# Side-chain replacements in a nanobody against a VOC family protein

The target was a VOC family protein from Gammaproteobacteria: MVGSLGDCMASFAYVTLQVGDIPRVRDWYVEVVGLHLERETAGQIAVLRGEGGCRLCLESGPPVSEPSRVDLLFEVASVDETHARLVRRGATFWRGPTDELYGHRNAILFDPVGHKVEFFERLAET

The starting nanobody, with residues numbered sequentially rather than by an antibody scheme, was: QVQLVESGGGLAKPGGSLRLSCVATGTLDKIYKAGWYRQAPGKDRELVAEININGYTNYADSVKGRFTISRDDAKNAVYLQMSDLKSEDTAVYYCNIIDVKASFLSTSFTSYWGQGTRVTVSS

A model of the two together, with the target as the first chain:
Amino acid sequence: MVGSLGDCMASFAYVTLQVGDIPRVRDWYVEVVGLHLERETAGQIAVLRGEGGCRLCLESGPPVSEPSRVDLLFEVASVDETHARLVRRGATFWRGPTDELYGHRNAILFDPVGHKVEFFERLAET
Amino acid sequence: QVQLVESGGGLAKPGGSLRLSCVATGTLDKIYKAGWYRQAPGKDRELVAEININGYTNYADSVKGRFTISRDDAKNAVYLQMSDLKSEDTAVYYCNIIDVKASFLSTSFTSYWGQGTRVTVSS
Repeated sequence: MVGSLGDCMASFAYVTLQVGDIPRVRDWYVEVVGLHLERETAGQIAVLRGEGGCRLCLESGPPVSEPSRVDLLFEVASVDETHARLVRRGATFWRGPTDELYGHRNAILFDPVGHKVEFFERLAET
Repeated sequence: QVQLVESGGGLAKPGGSLRLSCVATGTLDKIYKAGWYRQAPGKDRELVAEININGYTNYADSVKGRFTISRDDAKNAVYLQMSDLKSEDTAVYYCNIIDVKASFLSTSFTSYWGQGTRVTVSS
């Protein structure tokens, strides 16, 4: 039996990105990644939620000039289907569906402000 | 080896136009972000304009509405169209390109700088 998480572990609740254009970035994550807008205060914050309950928070902030060293990974049922659908809708991927040595299949693109976003699926064991 | 070759600088009159070009030689994977910086004698280098991997731009307040940055990924090139030039635009202009390539579990970024091209605006 797994012990009580409240005693031993923190819950992972939010990742927050500071962006200069919340409506543009919000719409991208809704339309491209498939997150749901949970709540919003215009000009200040947008909270997006994925199917697994993890939340992405977009808040107003100055542009970031250096490349991010944090990757945002979103698990999907099929990377090939996701990639095909998004390409038909005009998305440009930095790298299309590829099998990785660590047992994932992934596809990679960048959000409007340059954050690396990855769709992945776990490959079956052999 | 990647080298940035800048061109298009020179002498201009107030109100005139120049177009700066920056072309990368050698092997790049993808331009993650590119920009133009300038440095006048005795001053710090300052950002003039930048453009990210998705084409979004950012400009210094002093050049907004007068300068336009653009990129051509097929040529590994970045351009700065300068219009309505003013004497305070006199400086050495430097191109910066940040390349992004895949590494084992993530991505790798490498920053390259050009040697500079001089722009002089005087009557």

Every structure and every effect on binding reported here came from computational prediction, not measurement.

## CDR2 and other contacts around the target's loops

In trial 1, N52->S with L105->F placed the binder far below the parent sequence in predicted binding. The binder's N52 in CDR2 had hydrogen-bonded to the backbone of target P112, and L105 in CDR3 had rested against target Y102. Serine may have been too short for that bond, or phenylalanine too bulky, but the variant could not be positioned reliably.

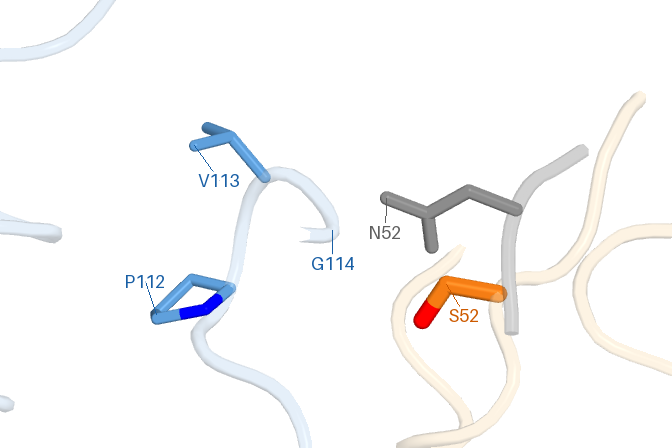
N52->S beside target P112, V113 and G114, with the old side chain gray, the new one orange and target residues blue. Each close-up shows one of several predicted models, with close polar atoms joined by dashes; the text follows the consensus of the predictions, so the two can differ.

In trial 2, Y56->D with F104->Y seemed to leave predicted affinity much lower. The binder's Y56 in CDR2 had lain against target R24 and P112, while F104 in CDR3 only grazed target E100, L101 and Y102. No dependable complex emerged. Aspartate can pair with arginine, but it lacks a ring's broad surface, which may have mattered more.

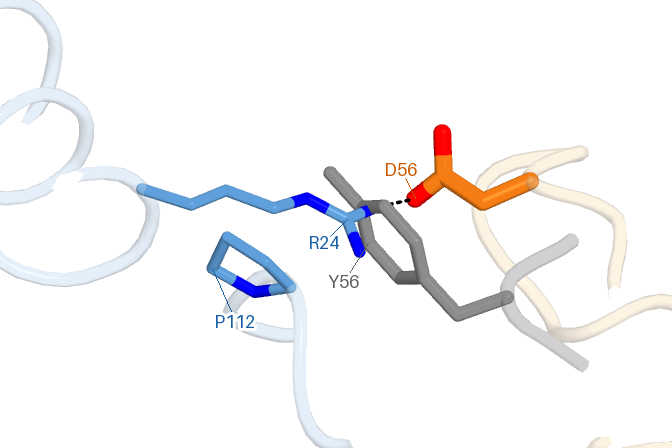
Y56->D beside target R24 and P112.

Carrying K33->Q and A102->Y in trial 3, the binder was impaired in predicted binding, and its placement became uncertain. Its K33 in CDR1 had hydrogen-bonded to the backbone of target S65, and A102 in CDR3 had brushed target W94 and R95. Either the loss of a long, positive side chain or crowding by tyrosine could have been responsible.

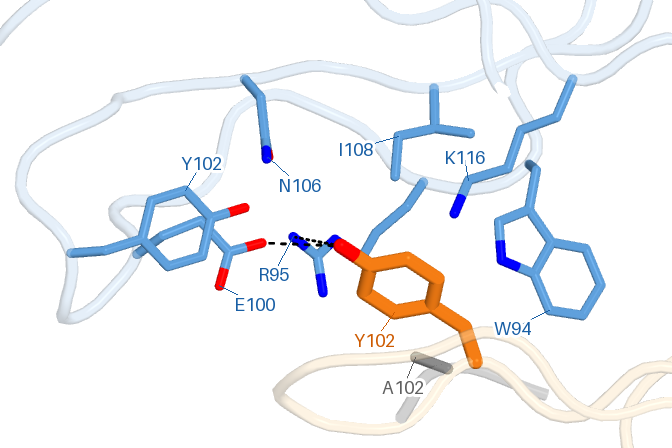
A102->Y with nearby target residues including W94 and R95.

For predicted binding, K33->T with Y56->R in trial 4 was strongly detrimental, leaving no trustworthy arrangement. Threonine was probably too short to reach target S65 as lysine had. Arginine at binder position 56 would also have brought a positive charge near target R24, where tyrosine had been neutral.

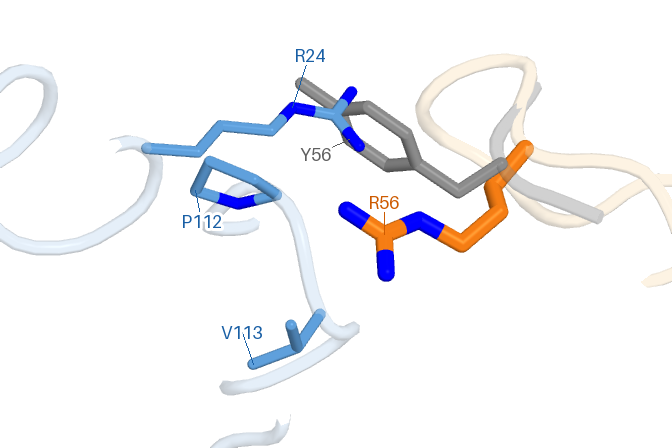
Y56->R beside target R24, P112 and V113.

Trial 5 set N54->D against the parent sequence, and the predicted advantage went heavily to the parent. The binder's N54 in CDR2 had hydrogen-bonded to the backbone of target F110 and D111 and touched P112. Aspartate has nearly the same shape, yet the variant found no settled position. The likely cause was chemical: aspartate lacks the amide's hydrogen-bond donor and puts a negative charge near target D111.

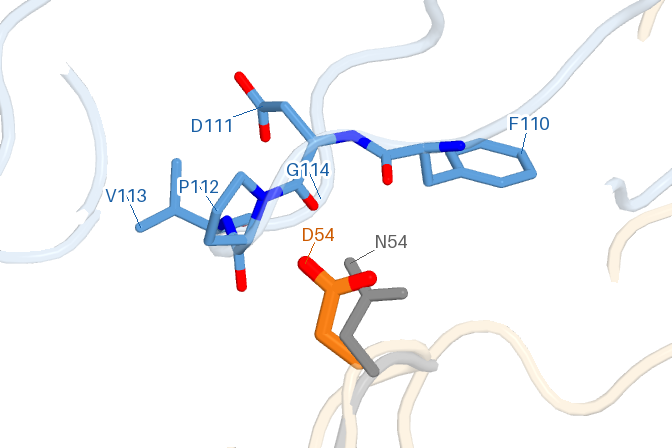
N54->D, laid onto the earlier design's pose, beside target F110 through G114.

## CDR1 and CDR3 at the target's P67 and W94

In trial 6, Y32->H was predicted to strongly disfavor complex formation. The binder's Y32 in CDR1 had nestled against target P67, F110 and G114, with a hydrogen bond to the G114 backbone. The histidine variant could not be placed with confidence, suggesting that a smaller, more polar ring covered this largely nonpolar patch poorly.

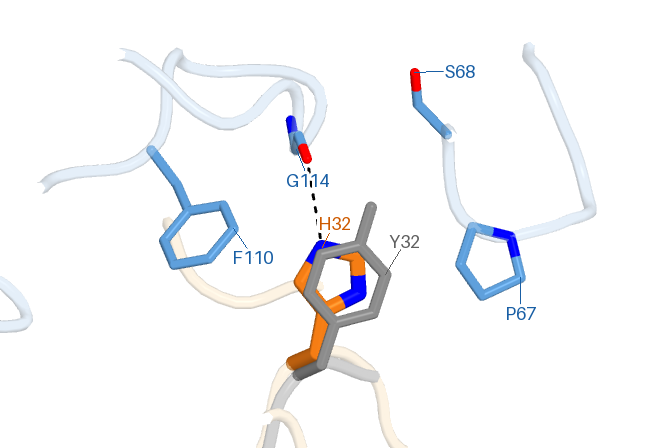
Y32->H beside target P67, S68, F110 and G114.

The prediction for trial 7 put S106->R with F109->M far below the parent sequence. In the binder's CDR3, S106 had hydrogen-bonded to target D71, and F109 had leaned on target P67. With no reliable complex, it was unclear whether arginine was too large for its site or methionine a poor substitute for a ring against proline.

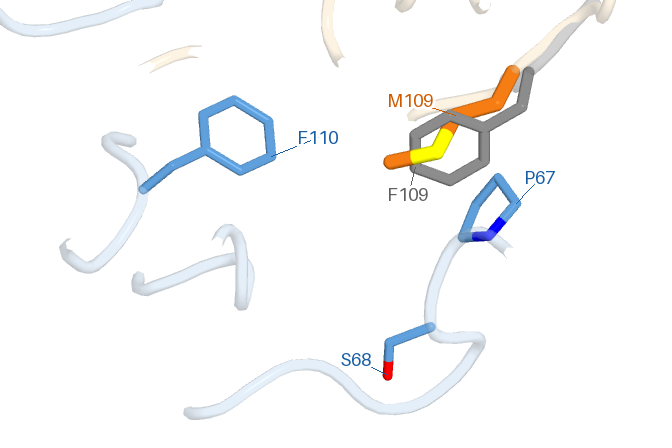
F109->M beside target P67, S68 and F110.

In trial 8, K33->R with A102->P appeared to leave predicted affinity higher. The binder's R33 kept lysine's hydrogen bond to the backbone of target S65, and P102 sat against target W94, which alanine had only skimmed. Proline fits well against aromatic rings and may also have stiffened CDR3, although neither replacement was tested alone. Both entered the parent sequence.

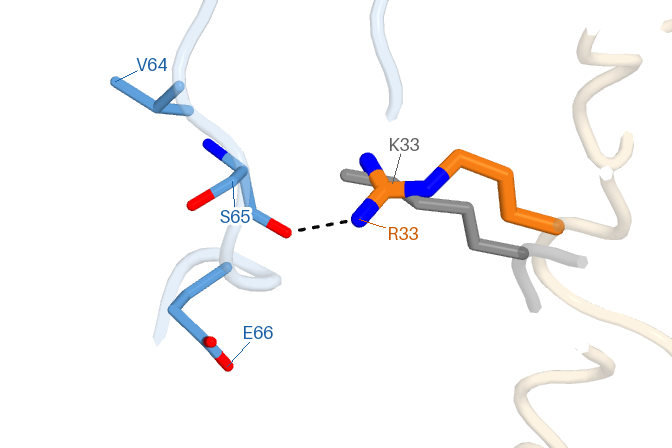
K33->R beside target V64, S65 and E66.

With N54->G and V100->L in trial 9, the binder was severely impaired in predicted binding and had no well-defined placement. Glycine removed the side chain that had reached the backbone of target F110 and D111. In CDR3, leucine was larger than the valine that had met target W94, so it may have added crowding.

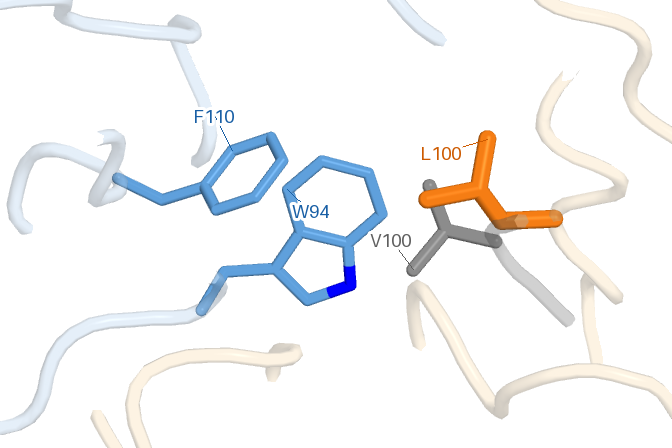
V100->L beside target W94 and F110.

In trial 10, K30->Y with T107->I was highly detrimental to predicted binding. The binder's K30 in CDR1 had lain along target W94, and T107 in CDR3 had touched target W94 and K116. Both replacements were more hydrophobic, yet no credible complex formed. Added bulk or the loss of polar groups may have outweighed any extra nonpolar surface.

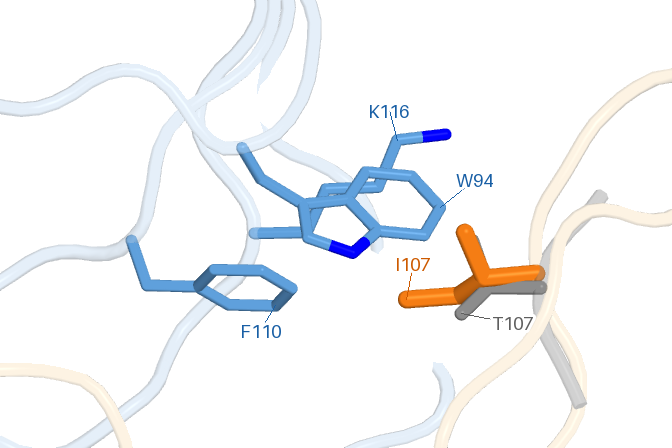
T107->I beside target W94, F110 and K116.

## The flanks of the target's F110–K116 segment

Trial 11 compared Y56->E plus I98->E with the parent sequence, which held a large predicted advantage. The binder's Y56 had contacted target R24, and I98 in CDR3 had contacted target P67. The variant's position was unresolved. Glutamate might have paired with R24, but the two replacements gave up a ring and put a charge beside a nonpolar proline.

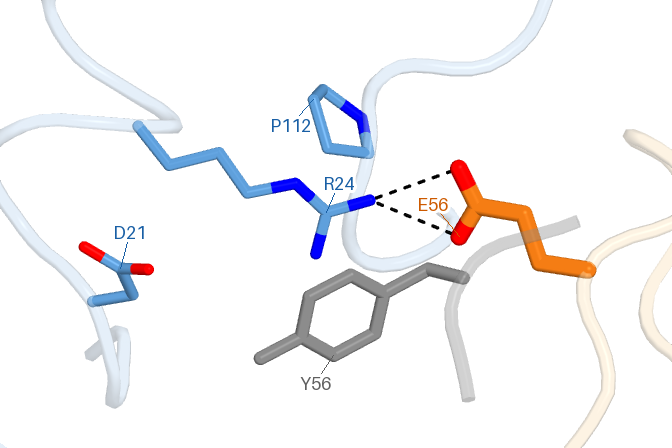
Y56->E beside target D21, R24 and P112.

In trial 12, Y32->L with T107->E was predicted to disfavor complex formation sharply, and no convincing binding mode remained. Leucine lacked the flat ring that had spanned target P67, F110 and G114. Glutamate at binder position 107 offered a partner for target K116, but may have sat poorly next to target W94.

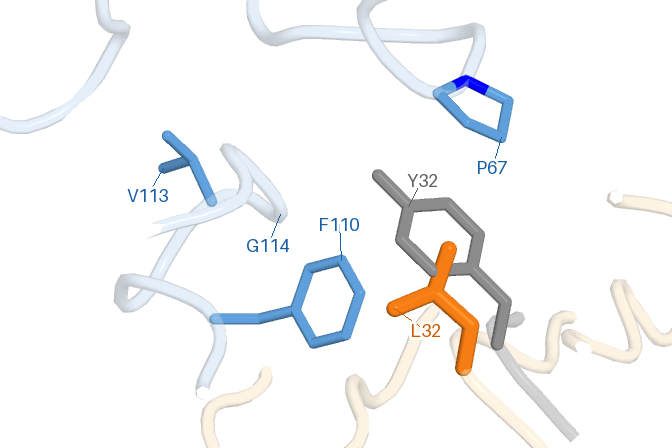
Y32->L beside target P67, F110, V113 and G114.

In trial 13, Y32->W with F109->Y placed the binder above the parent sequence in predicted binding. Its W32 kept tyrosine's contacts, including the hydrogen bond to the target G114 backbone, and extended to target S65 and E66. Y109 stayed against target P67, and binder F104 gained contact with target L101. The wider tryptophan ring offered a plausible explanation, though Y109 may have contributed. Both replacements were carried forward.

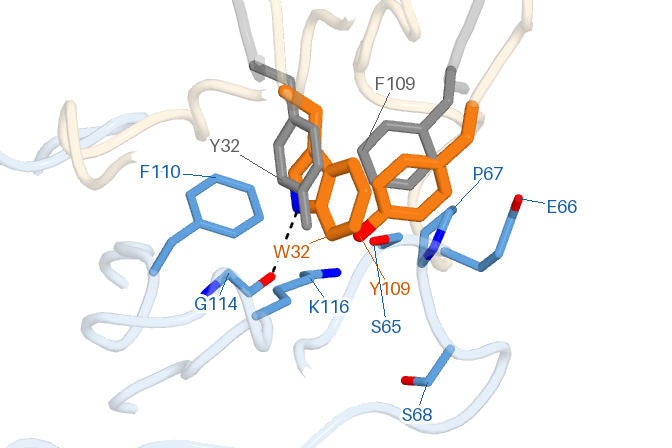
Y32->W and F109->Y with target residues including S65, E66, P67, F110 and G114.

In trial 14, Y56->W with N58->V seemed to lower predicted affinity. The binder's W56 touched target R24 and P112 just as tyrosine had, so the larger ring gained no new partner. Also in CDR2, N58 had met target P63, whereas valine made no lasting contact, a loss that may have accounted for the decline.

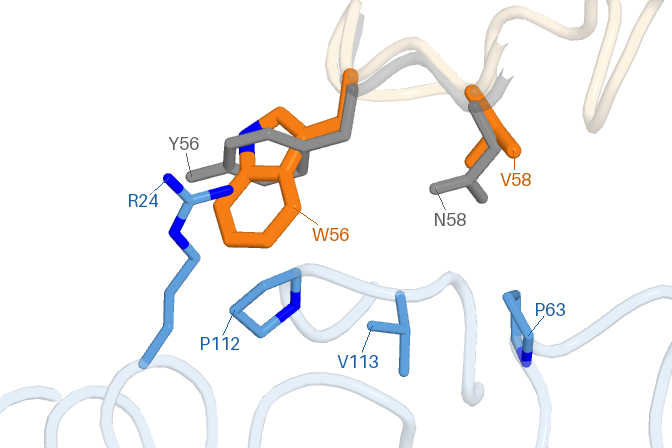
Y56->W and N58->V beside target R24, P63, P112 and V113.

Carrying N54->M in trial 15, the binder was weaker in predicted binding. Methionine lay against target F110 and P112 but gave up the hydrogen bonds to the F110 and D111 backbone. Binder F104 also lost touch with target L101. Nonpolar contact apparently could not make up for the amide's bonds.

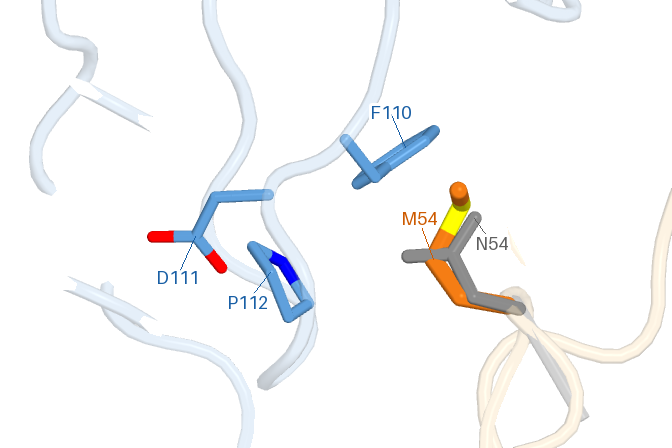
N54->M beside target F110, D111 and P112.

For predicted binding, N54->S with V100->A in trial 16 was detrimental. The binder's S54 kept the bond to the target D111 backbone and touched P112, but lost the bond to F110. Its V100 had fitted against target W94 and F110, while alanine only grazed W94. Both smaller side chains gave something up, so either could have been at fault.

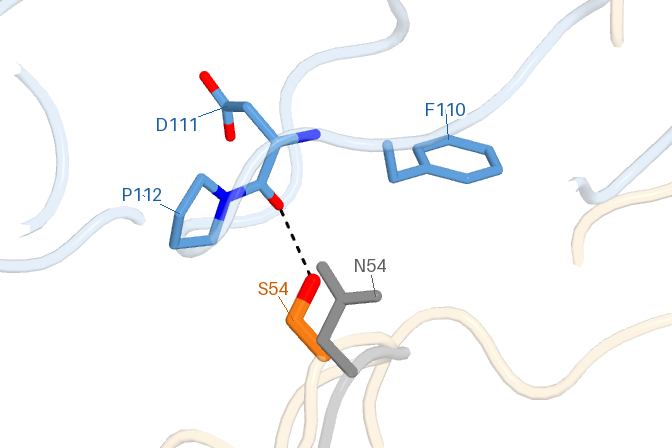
N54->S beside target F110, D111 and P112.

## Along the target's W94 and L101

Trial 17 set W32->Y with V100->L against the parent sequence, and the predicted advantage lay far on the parent's side. Restoring tyrosine cost the contacts with target S65 and E66. Leucine still met target W94 and F110, but binder T107 lost a hydrogen bond to target K116. This fitted a preference for tryptophan at position 32, although leucine may also have disturbed CDR3.

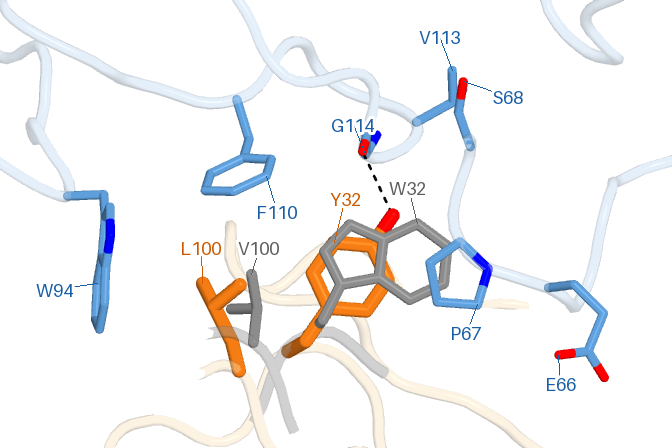
W32->Y and V100->L with target residues including E66, P67, W94 and F110.

In trial 18, F104->G was predicted to favor complex formation. The binder's F104 had rested on target L101, whereas glycine made no persistent contact, so the contacts did not explain the gain. Glycine may have let CDR3 bend more comfortably. The replacement was kept.

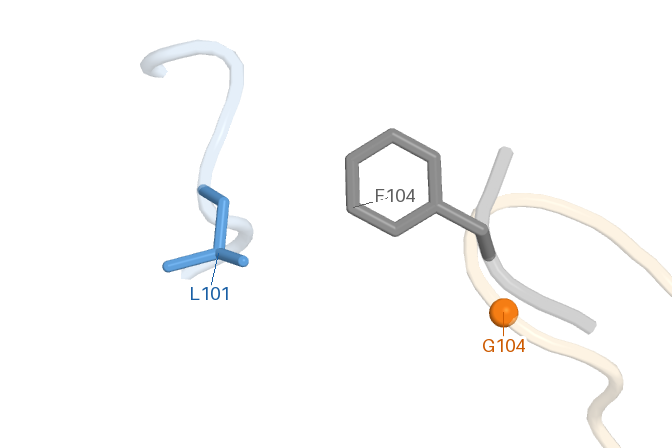
F104->G beside target L101.

## What the target wants from a binder

The best design combined Y32->W, K33->R, A102->P, F104->G and F109->Y. Its predicted binding was far better than that of the starting nanobody, though the modelled interface was only moderately confident.

Its sequence was: QVQLVESGGGLAKPGGSLRLSCVATGTLDKIWRAGWYRQAPGKDRELVAEININGYTNYADSVKGRFTISRDDAKNAVYLQMSDLKSEDTAVYYCNIIDVKPSGLSTSYTSYWGQGTRVTVSS

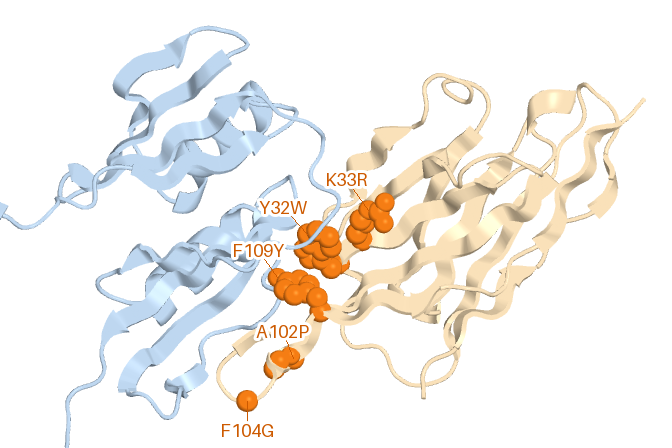
The whole final complex, with the target pale blue, the binder pale orange and side chains that differ from the start as orange spheres.

The predictions favored a broad aromatic side chain at binder position 32, preferably tryptophan, covering target V64 through P67, F110 and G114. Beside it, they favored a long, basic residue at 33 reaching the target S65 backbone. In CDR2, the clearest preference was for asparagine at 54, bonded to the backbone of target F110 and D111. The best design also retained N52 at the target P112 backbone, Y56 against target R24 and P112, and N58 at target P63.

Around target W94, the favored arrangement used the binder's K30 and the compact V100, P102 and T107, with T107 also bonded to target K116. An aromatic residue at binder position 109 met target P67, and glycine was preferred to phenylalanine at 104. Apart from positions 54 and 104 and histidine at 32, these preferences rested on paired replacements.

The predictions argued against smaller side chains at 32 and against trading away the amide at 54. Designs with a charge at 56, or with extra bulk at 100 or 107, also fared poorly, even when a new charge seemed to complement a neighbor on the target.